Target, a GIY-YIG domain-containing protein from the Microgenomates group: MKWYVYILKCKDSSLYTGITTNVNRRINEHNSKKGAKSLLGKLPVKLLYNEVFDNQIKAAKREREIKGWRRERKLELVKRVYPEKVKPLKGR

Starting binder, a nanobody of 121 residues: QVQLQESGGGLVQPGGSLRLSCAASGRTSSSDDMSWFRQAPGKEREFVAVAQGLGGGTFYADSVQGRFTVSRDDAKNTVYLQMNSLKPEDTAVYYCAIVRRLRNGALTVYWGQGTQVTVSS

In silico complex, binder last:
């Protein structure tokens, strides 16, 4: 079973970190007002970044780590996984 | 949809060498980056090396430049990390990662299970 740690951009440009087994279903739940209560005044949300694990414990640890970061640190991860000297990932 | 399995970790003396391998299976693409990260106890996971897809080249963290070599075999969907001149500071769990940009612009990172590398006298 795959576990996803994800970062969403909210309508107010705030960032939300979550964990799920199905990113598309969870985003649909959020945008249908059936998800996290903290997002109800900030819809719609969209996916900026996710990480995939095959272990719930590892995913939960990673979610706790990312939730503890300041906004600037989360934005660095969303923009690039690597140091600046690495060429940008090609988009598809 | 991507599964990653690292191998080749172990205990080695300072100055020694190890070769890590990571086999990827599932929905892989030659356009994906194949990367190595490491995490020592109490520290954030840090970048080590990447072999970028579509001939994008190789890049290394400053701390390993000249000692480590990353390579990939797209036919086997496998990335390698040759680690030479190992130091106690290289002790960590080493993670293989596939990094992919989705059509909507979002980044996805697939993490492997990790393999322990210990450099100790």
């Amino acid at each position: 079973m795959k576990w996803y740690v994800y970062i969403l951009k909210c309508k107010d440009s705030s960032l939300y970190t979550g964990i799920t087994t199905n990113v598309n279903r969870r985003i649909n739940e959020h945008n249908s007002k059936k998800g996290a209560k903290s997002l109800l005044g900030k819809l719609p949300v969209k996916l900026l970044y996710n990480e995939v694990f095959d272990n719930q414990i590892k995913a939960a640890k990673r979610e706790r780590e990312i939730k503890g970061w300041r906004r600037e640190r989360k934005l660095e991860l969303v923009k690039r996984v690597y140091p600046e000297k690495v060429k940008p990932l090609k988009g598809r | 949809q991507v599964q990653l399995q690292e191998s080749g970790g172990g205990l080695v003396q300072p100055g020694g060498s190890l070769r890590l391998s990571c086999a990827a299976s599932g929905r892989t693409s030659s356009s994906d980056d194949m990367s190595w990260f490491r995490q020592a106890p109490g520290k954030e996971r840090e970048f080590v090396a990447v072999a970028q897809g579509l001939g994008g080249g190789t890049f290394y963290a400053d701390s390993v430049q000249g000692r480590f070599t990353v390579s990939r075999d797209d036919a086997k969907n496998t990335v390698y990390l040759q680690m030479n001149s190992l130091k106690p500071e290289d002790t960590a769990v080493y993670y293989c990662a596939i990094v992919r940009r989705l059509r909507n612009g979002a980044l996805t990172v697939y993490w492997g299970q990790g393999t322990q590398v210990t450099v100790s006298s």

The site spanned a strand of the target from L47 to F53, helical residues including R73 and V81, and the loop from Y82 to K87. In the starting design, the binder's CDR3 ran alongside the strand and paired with it through backbone hydrogen bonds, while CDR1, CDR2 and part of the framework faced the loop. Residues are numbered sequentially along each chain, without an antibody numbering scheme.

Binding was never measured, and every structure and outcome here is a computational prediction. Each candidate was made from, and compared with, the best design up to that point, called the parent sequence. Mutations always refer to the binder.

The first candidate carried S35Y, at a CDR1 serine that only grazed the target's Y82. By prediction, this variant should bind less tightly than the parent sequence. The tyrosine made just a glancing contact with target R80, while the binder's D33 lost its hydrogen bond and packing with Y82. The large ring probably disturbed its neighbours without finding a useful place of its own, and it was not kept.

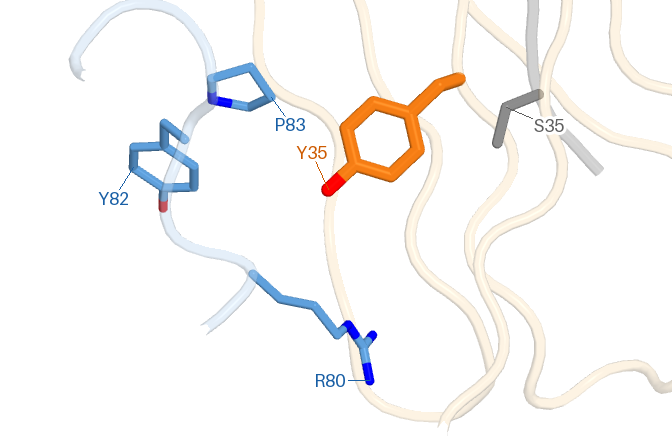
S35Y is shown near target R80, Y82 and P83, with the old side chain in gray, the new one in orange and target residues in blue. Dashes in these pictures mark polar contacts in a single prediction; the discussion ignores those that don't recur across predictions.

V109D changed a CDR3 valine that lay against target Y49, E51 and V81 and made backbone hydrogen bonds with N50 and V52. With V109D, the binder was predicted to grip the target far worse, and it could not be placed reliably on the target. A likely reason is that a carboxylate is costly to bury among nonpolar groups, especially beside the negative charge of E51. The valine stayed.

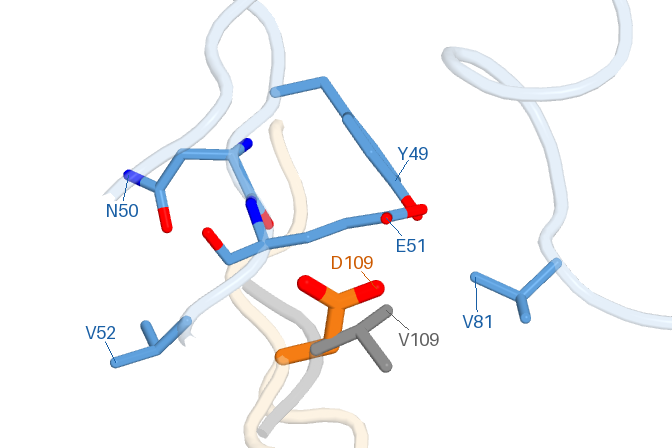
V109D is laid onto the parent's pose, with target Y49, N50, E51, V52 and V81.

R101K altered a CDR3 arginine that hydrogen-bonded to the backbone of target L89 and touched G91. For this variant, predicted affinity rose. The binder shifted, and the lysine settled against Y82, while other contacts with target V86, K87 and L89 disappeared. Lysine keeps the positive charge on a slimmer side chain, which may have allowed a better fit around Y82, though the contacts alone do not explain the gain. This became the parent sequence.

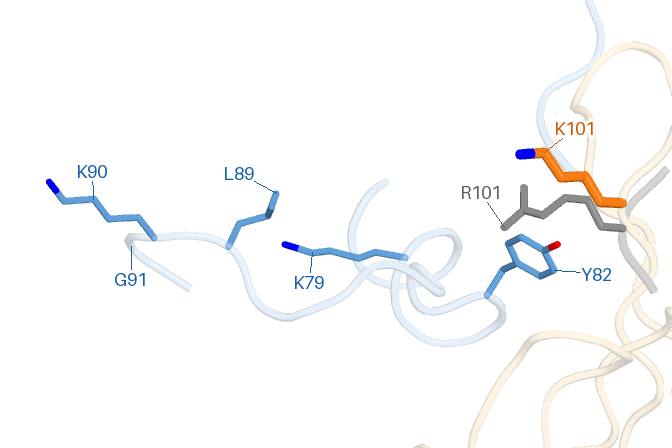
R101K is shown with target K79, Y82, L89, K90 and G91.

D33N+Q52R+G56R combined mutations in CDR1 and CDR2. The binder's D33 had rested on target Y82, Q52 had hydrogen-bonded to the backbone of P83, and G56 had no consistent partner. After these mutations, the computed affinity was higher. N33 stayed on Y82, R52 brushed P83, E84 and V86, and R56 brushed Y82. The pose moved again, bringing the binder's E44, F47 and F59 against target W69, R80 and P83, respectively. That reseating may explain the gain, but no single mutation can be credited. All three were carried forward.

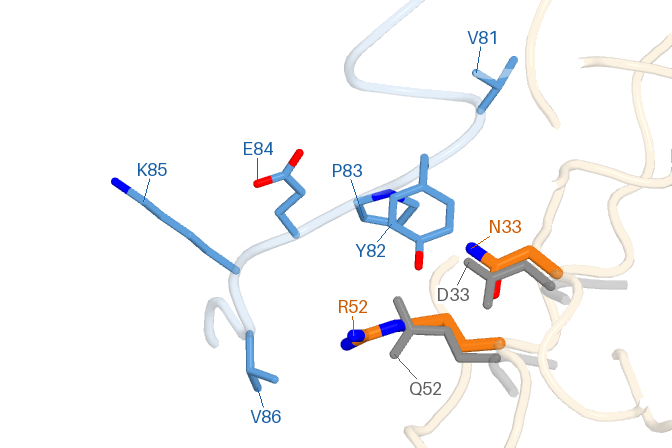
Q52R and D33N are shown with the target segment from V81 to V86.

F59A removed a CDR2 ring that lay against target P83. In the model, it left the binder's hold about as it was. The alanine only skimmed V86. The binder's F47 moved from R80 to P83, its E44 left W69, and its Q1 picked up target K2 and Y4. These rearrangements may have made up for the missing ring. With no gain, the parent kept F59.

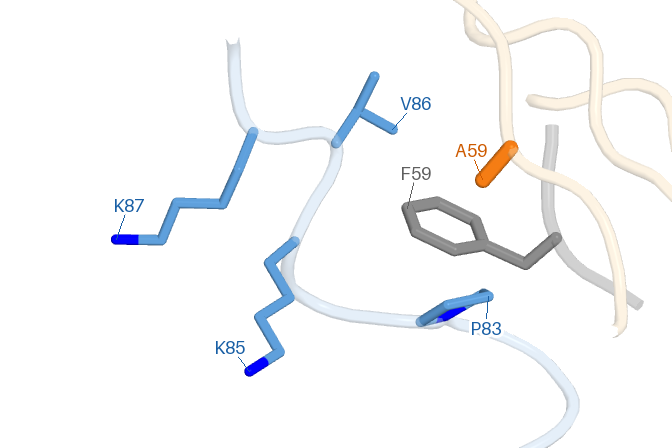
F59A is shown with target P83, K85, V86 and K87.

L107P changed a CDR3 leucine that touched target Y49 and Y82 and formed backbone hydrogen bonds with L48 and N50. The modelled complex bearing L107P was likely looser than the parent's. Proline touched Y49 and V81 and stayed bonded to N50, but the bond to L48 and the Y82 contact vanished, as did the binder's contacts with W69. Proline has no backbone NH to donate, which probably shortened the strand pairing. Leucine was retained.

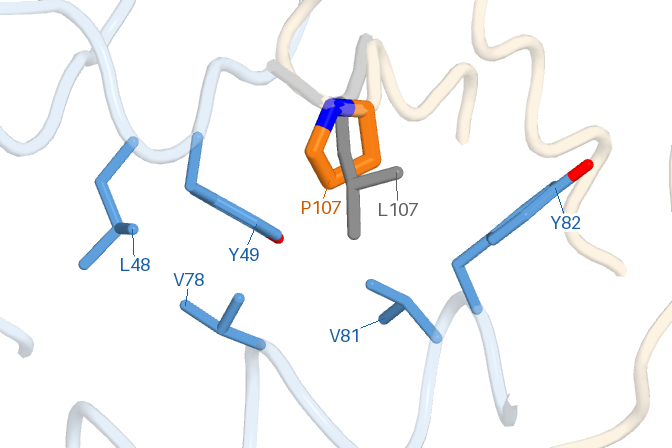
L107P is shown with target L48, Y49, V78, V81 and Y82.

Y110I replaced a CDR3 tyrosine that rested on target V52. This variant should bind less tightly than the parent sequence, according to the prediction. Isoleucine scarcely reached V52, suggesting that a shorter, branched side chain could not cover the valine as a flat ring did. The mutation was dropped.

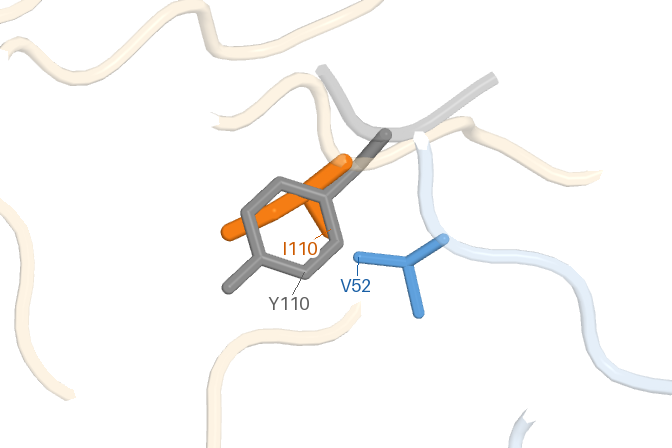
Y110I is shown beside target V52.

R52W exchanged a CDR2 arginine that lightly touched target P83, E84 and V86. With R52W, the binder was expected to grip the target worse. Tryptophan made only faint contacts with P83, K85 and V86. The binder's F47 gained P83, but its N33 lost Y82 and its E44 lost W69. The rigid, bulky ring may have nudged the binder out of position, and the parent was unchanged.

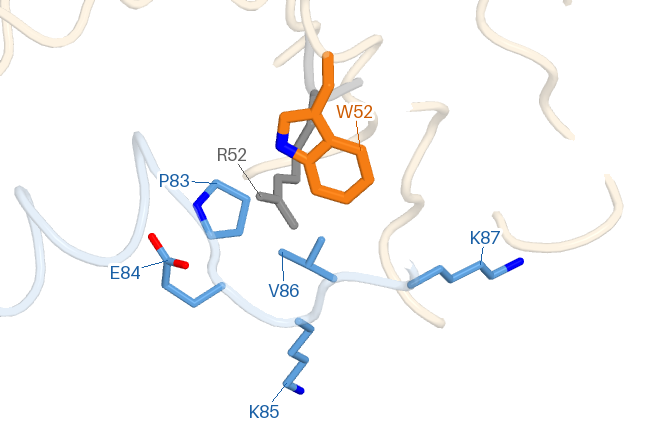
R52W is shown with the target loop from P83 to K87.

R56L+V99W+T108L altered CDR2 and CDR3 together. R56 had grazed target Y82, V99 had sat against V81 and Y82, and T108 had touched and hydrogen-bonded to N50. For this variant, predicted affinity fell sharply, and no dependable binding arrangement emerged. Tryptophan may have been too large for the space that valine filled, but this candidate could not separate the three effects. None was kept.

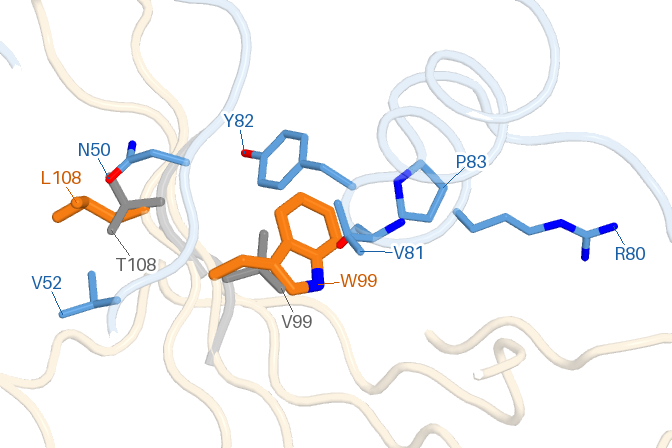
V99W and T108L are laid onto the parent's pose, with target N50, V52 and R80 to P83.

V99T changed that same CDR3 valine, against target V81 and Y82, by itself. After V99T, the predicted affinity was higher. Threonine kept both contacts, and the binder's N33 gained a hydrogen bond to the backbone of V81, although L107 lost target Y49 and V109 lost E51. Threonine has nearly the shape of valine, with a hydroxyl in place of one methyl, so it may have preserved the fit while better suiting the polar groups nearby. This became the parent sequence.

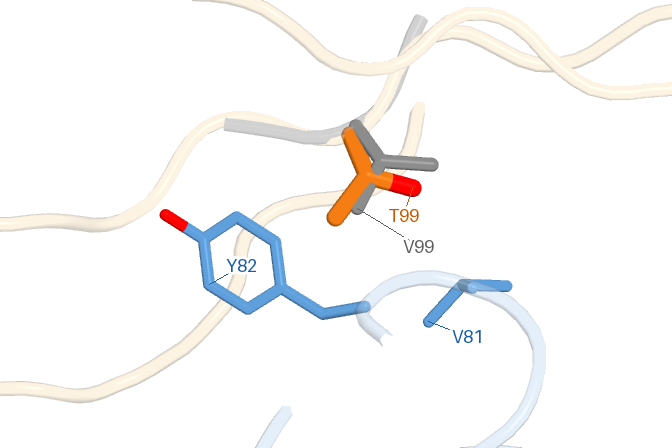
V99T is shown with target V81 and Y82.

T99F put an aromatic ring in place of the threonine touching target V81 and Y82. It left the binder's computed hold much looser. Phenylalanine touched V81 but not Y82. Along the strand, the binder's V109 regained E51 but lost V81, and L107 lost a backbone hydrogen bond to N50. The position seemed to have room only for a small side chain, with a ring pushing CDR3 out of place. Threonine stayed.

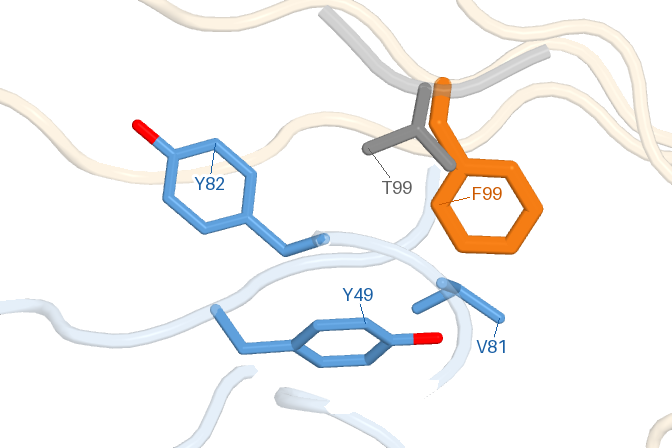
T99F is shown with target Y49, V81 and Y82.

Y110F removed the hydroxyl from the tyrosine lying on target V52. The predicted complex was likely no different in strength from the parent's. Phenylalanine kept the V52 contact, and the binder's R45 moved away from the like-charged target R62. Taken with Y110I, this suggested that the ring mattered and the hydroxyl did not. The parent kept its tyrosine.

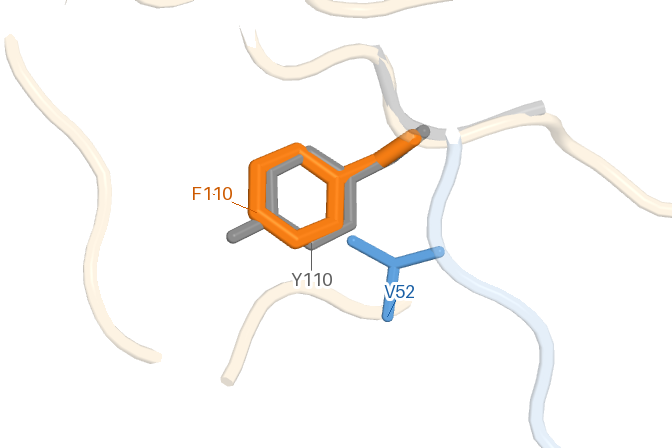
Y110F is shown beside target V52.

V109I added one carbon to the valine that touched target Y49 and V81 and paired with the backbone of N50 and V52. In the model, this variant should bind far less tightly than the parent sequence. Isoleucine kept all those interactions and also touched E51, so the contacts do not explain the loss. One possibility is that the space was already full, and even a little extra bulk strained the pairing. Valine was retained.

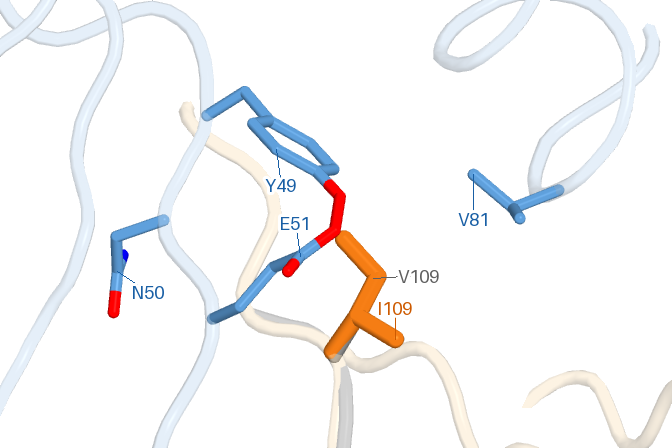
V109I is shown with target Y49, N50, E51 and V81.

T108S trimmed a methyl from the CDR3 threonine that touched and hydrogen-bonded to target N50. With T108S, the binder was predicted to grip the target about the same. Serine kept the hydrogen bond but not the packing, and the binder's L107 lost a backbone bond to N50. The methyl apparently contributed little, and the parent stood.

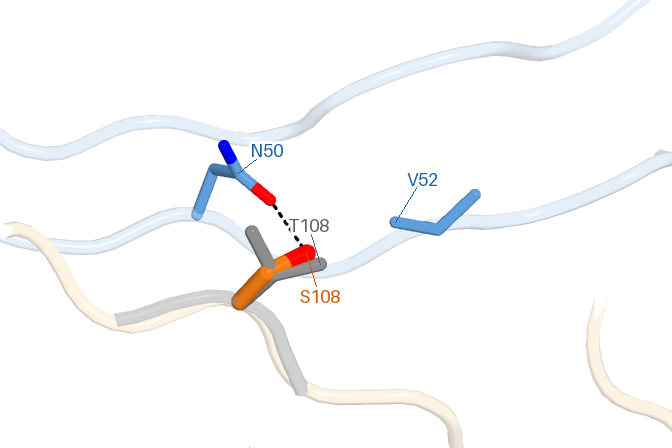
T108S is shown with target N50 and V52.

T108I instead removed the hydroxyl through which that threonine bonded to target N50. For this variant, computed affinity stayed level. Isoleucine lay against N50 and V52, and the binder's L107 regained Y49. Added nonpolar contact may have offset the lost hydrogen bond. The position seemed to accept either kind of side chain, and T108 was kept.

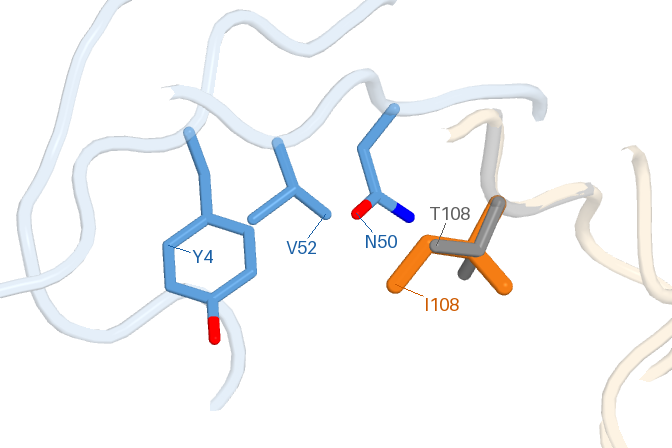
T108I is shown with target Y4, N50 and V52.

R52I replaced the CDR2 arginine, which in the current parent rested on target P83. After R52I, the predicted affinity was about the same. Isoleucine took over the P83 contact, so the positive charge seemed dispensable, and the earlier loss with tryptophan more plausibly reflected size or shape. The parent kept R52.

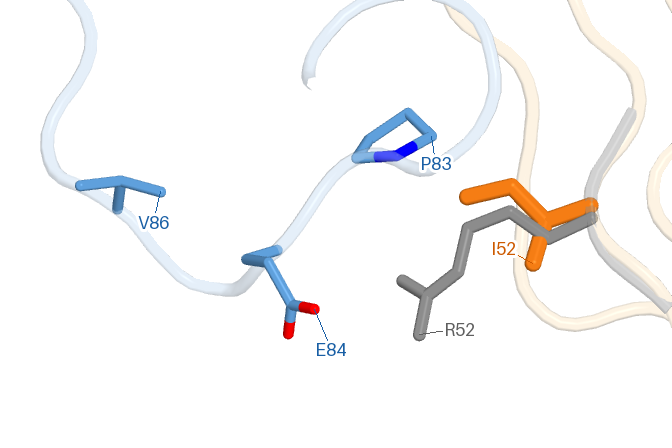
R52I is shown with target P83, E84 and V86.

R56G+T99V+T108I restored two starting residues and repeated a mutation already tried. R56 had grazed target Y82, T99 had touched V81 and Y82, and T108 had bonded to N50. The combination left the binder's modelled hold much looser. G56 skimmed K85, V99 kept both neighbours, and I108 touched N50 and V52. Elsewhere, the binder's N33 lost its bond to the V81 backbone, F37 left L77, and R52 left P83. Since T108I alone was neutral and V99T had helped, reversing V99T probably contributed. Losing R56 may have added to the damage, but R56G was never tested alone. The candidate was discarded.

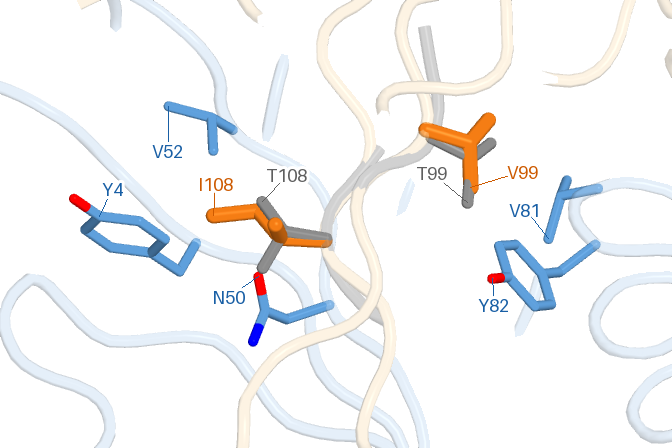
T108I and T99V are shown with target Y4, N50, V52, V81 and Y82.

The best design overall carried D33N+Q52R+G56R+V99T+R101K. It was predicted to bind far better than the starting nanobody, and its interface was modelled with confidence.

Its sequence was: QVQLQESGGGLVQPGGSLRLSCAASGRTSSSDNMSWFRQAPGKEREFVAVARGLGRGTFYADSVQGRFTVSRDDAKNTVYLQMNSLKPEDTAVYYCAITRKLRNGALTVYWGQGTQVTVSS

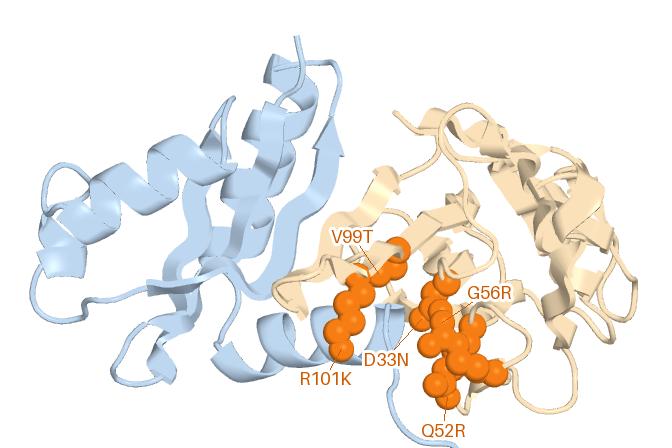
The whole final complex is shown with the target in pale blue, the binder in pale orange and side chains that differ from the start as orange spheres.

Above all, the predictions favored a CDR3 that paired its backbone with target L48, N50 and V52 and fitted closely around V81 and Y82. In the binder, that meant leucine rather than proline at 107, valine at 109, and an aromatic ring at 110 to cover target V52. Position 99 did best with a small threonine against V81 and Y82, and position 101 with lysine rather than arginine. N33, R52 and R56 were favored as a group, with N33 bonding to the target's V81 backbone in the best design. Framework contacts, including the salt bridge from the binder's E44 to target R73, completed the interface but were not tested directly.

There was latitude at 108, which accepted serine or isoleucine, at 52, which accepted isoleucine, and at 59, which accepted alanine. The predictions disfavored large rings at 35, 52 and 99, and either a negative charge or even slight extra bulk at 109. In these models, the target favored intact backbone pairing and closely fitting side chains over added hydrophobic bulk.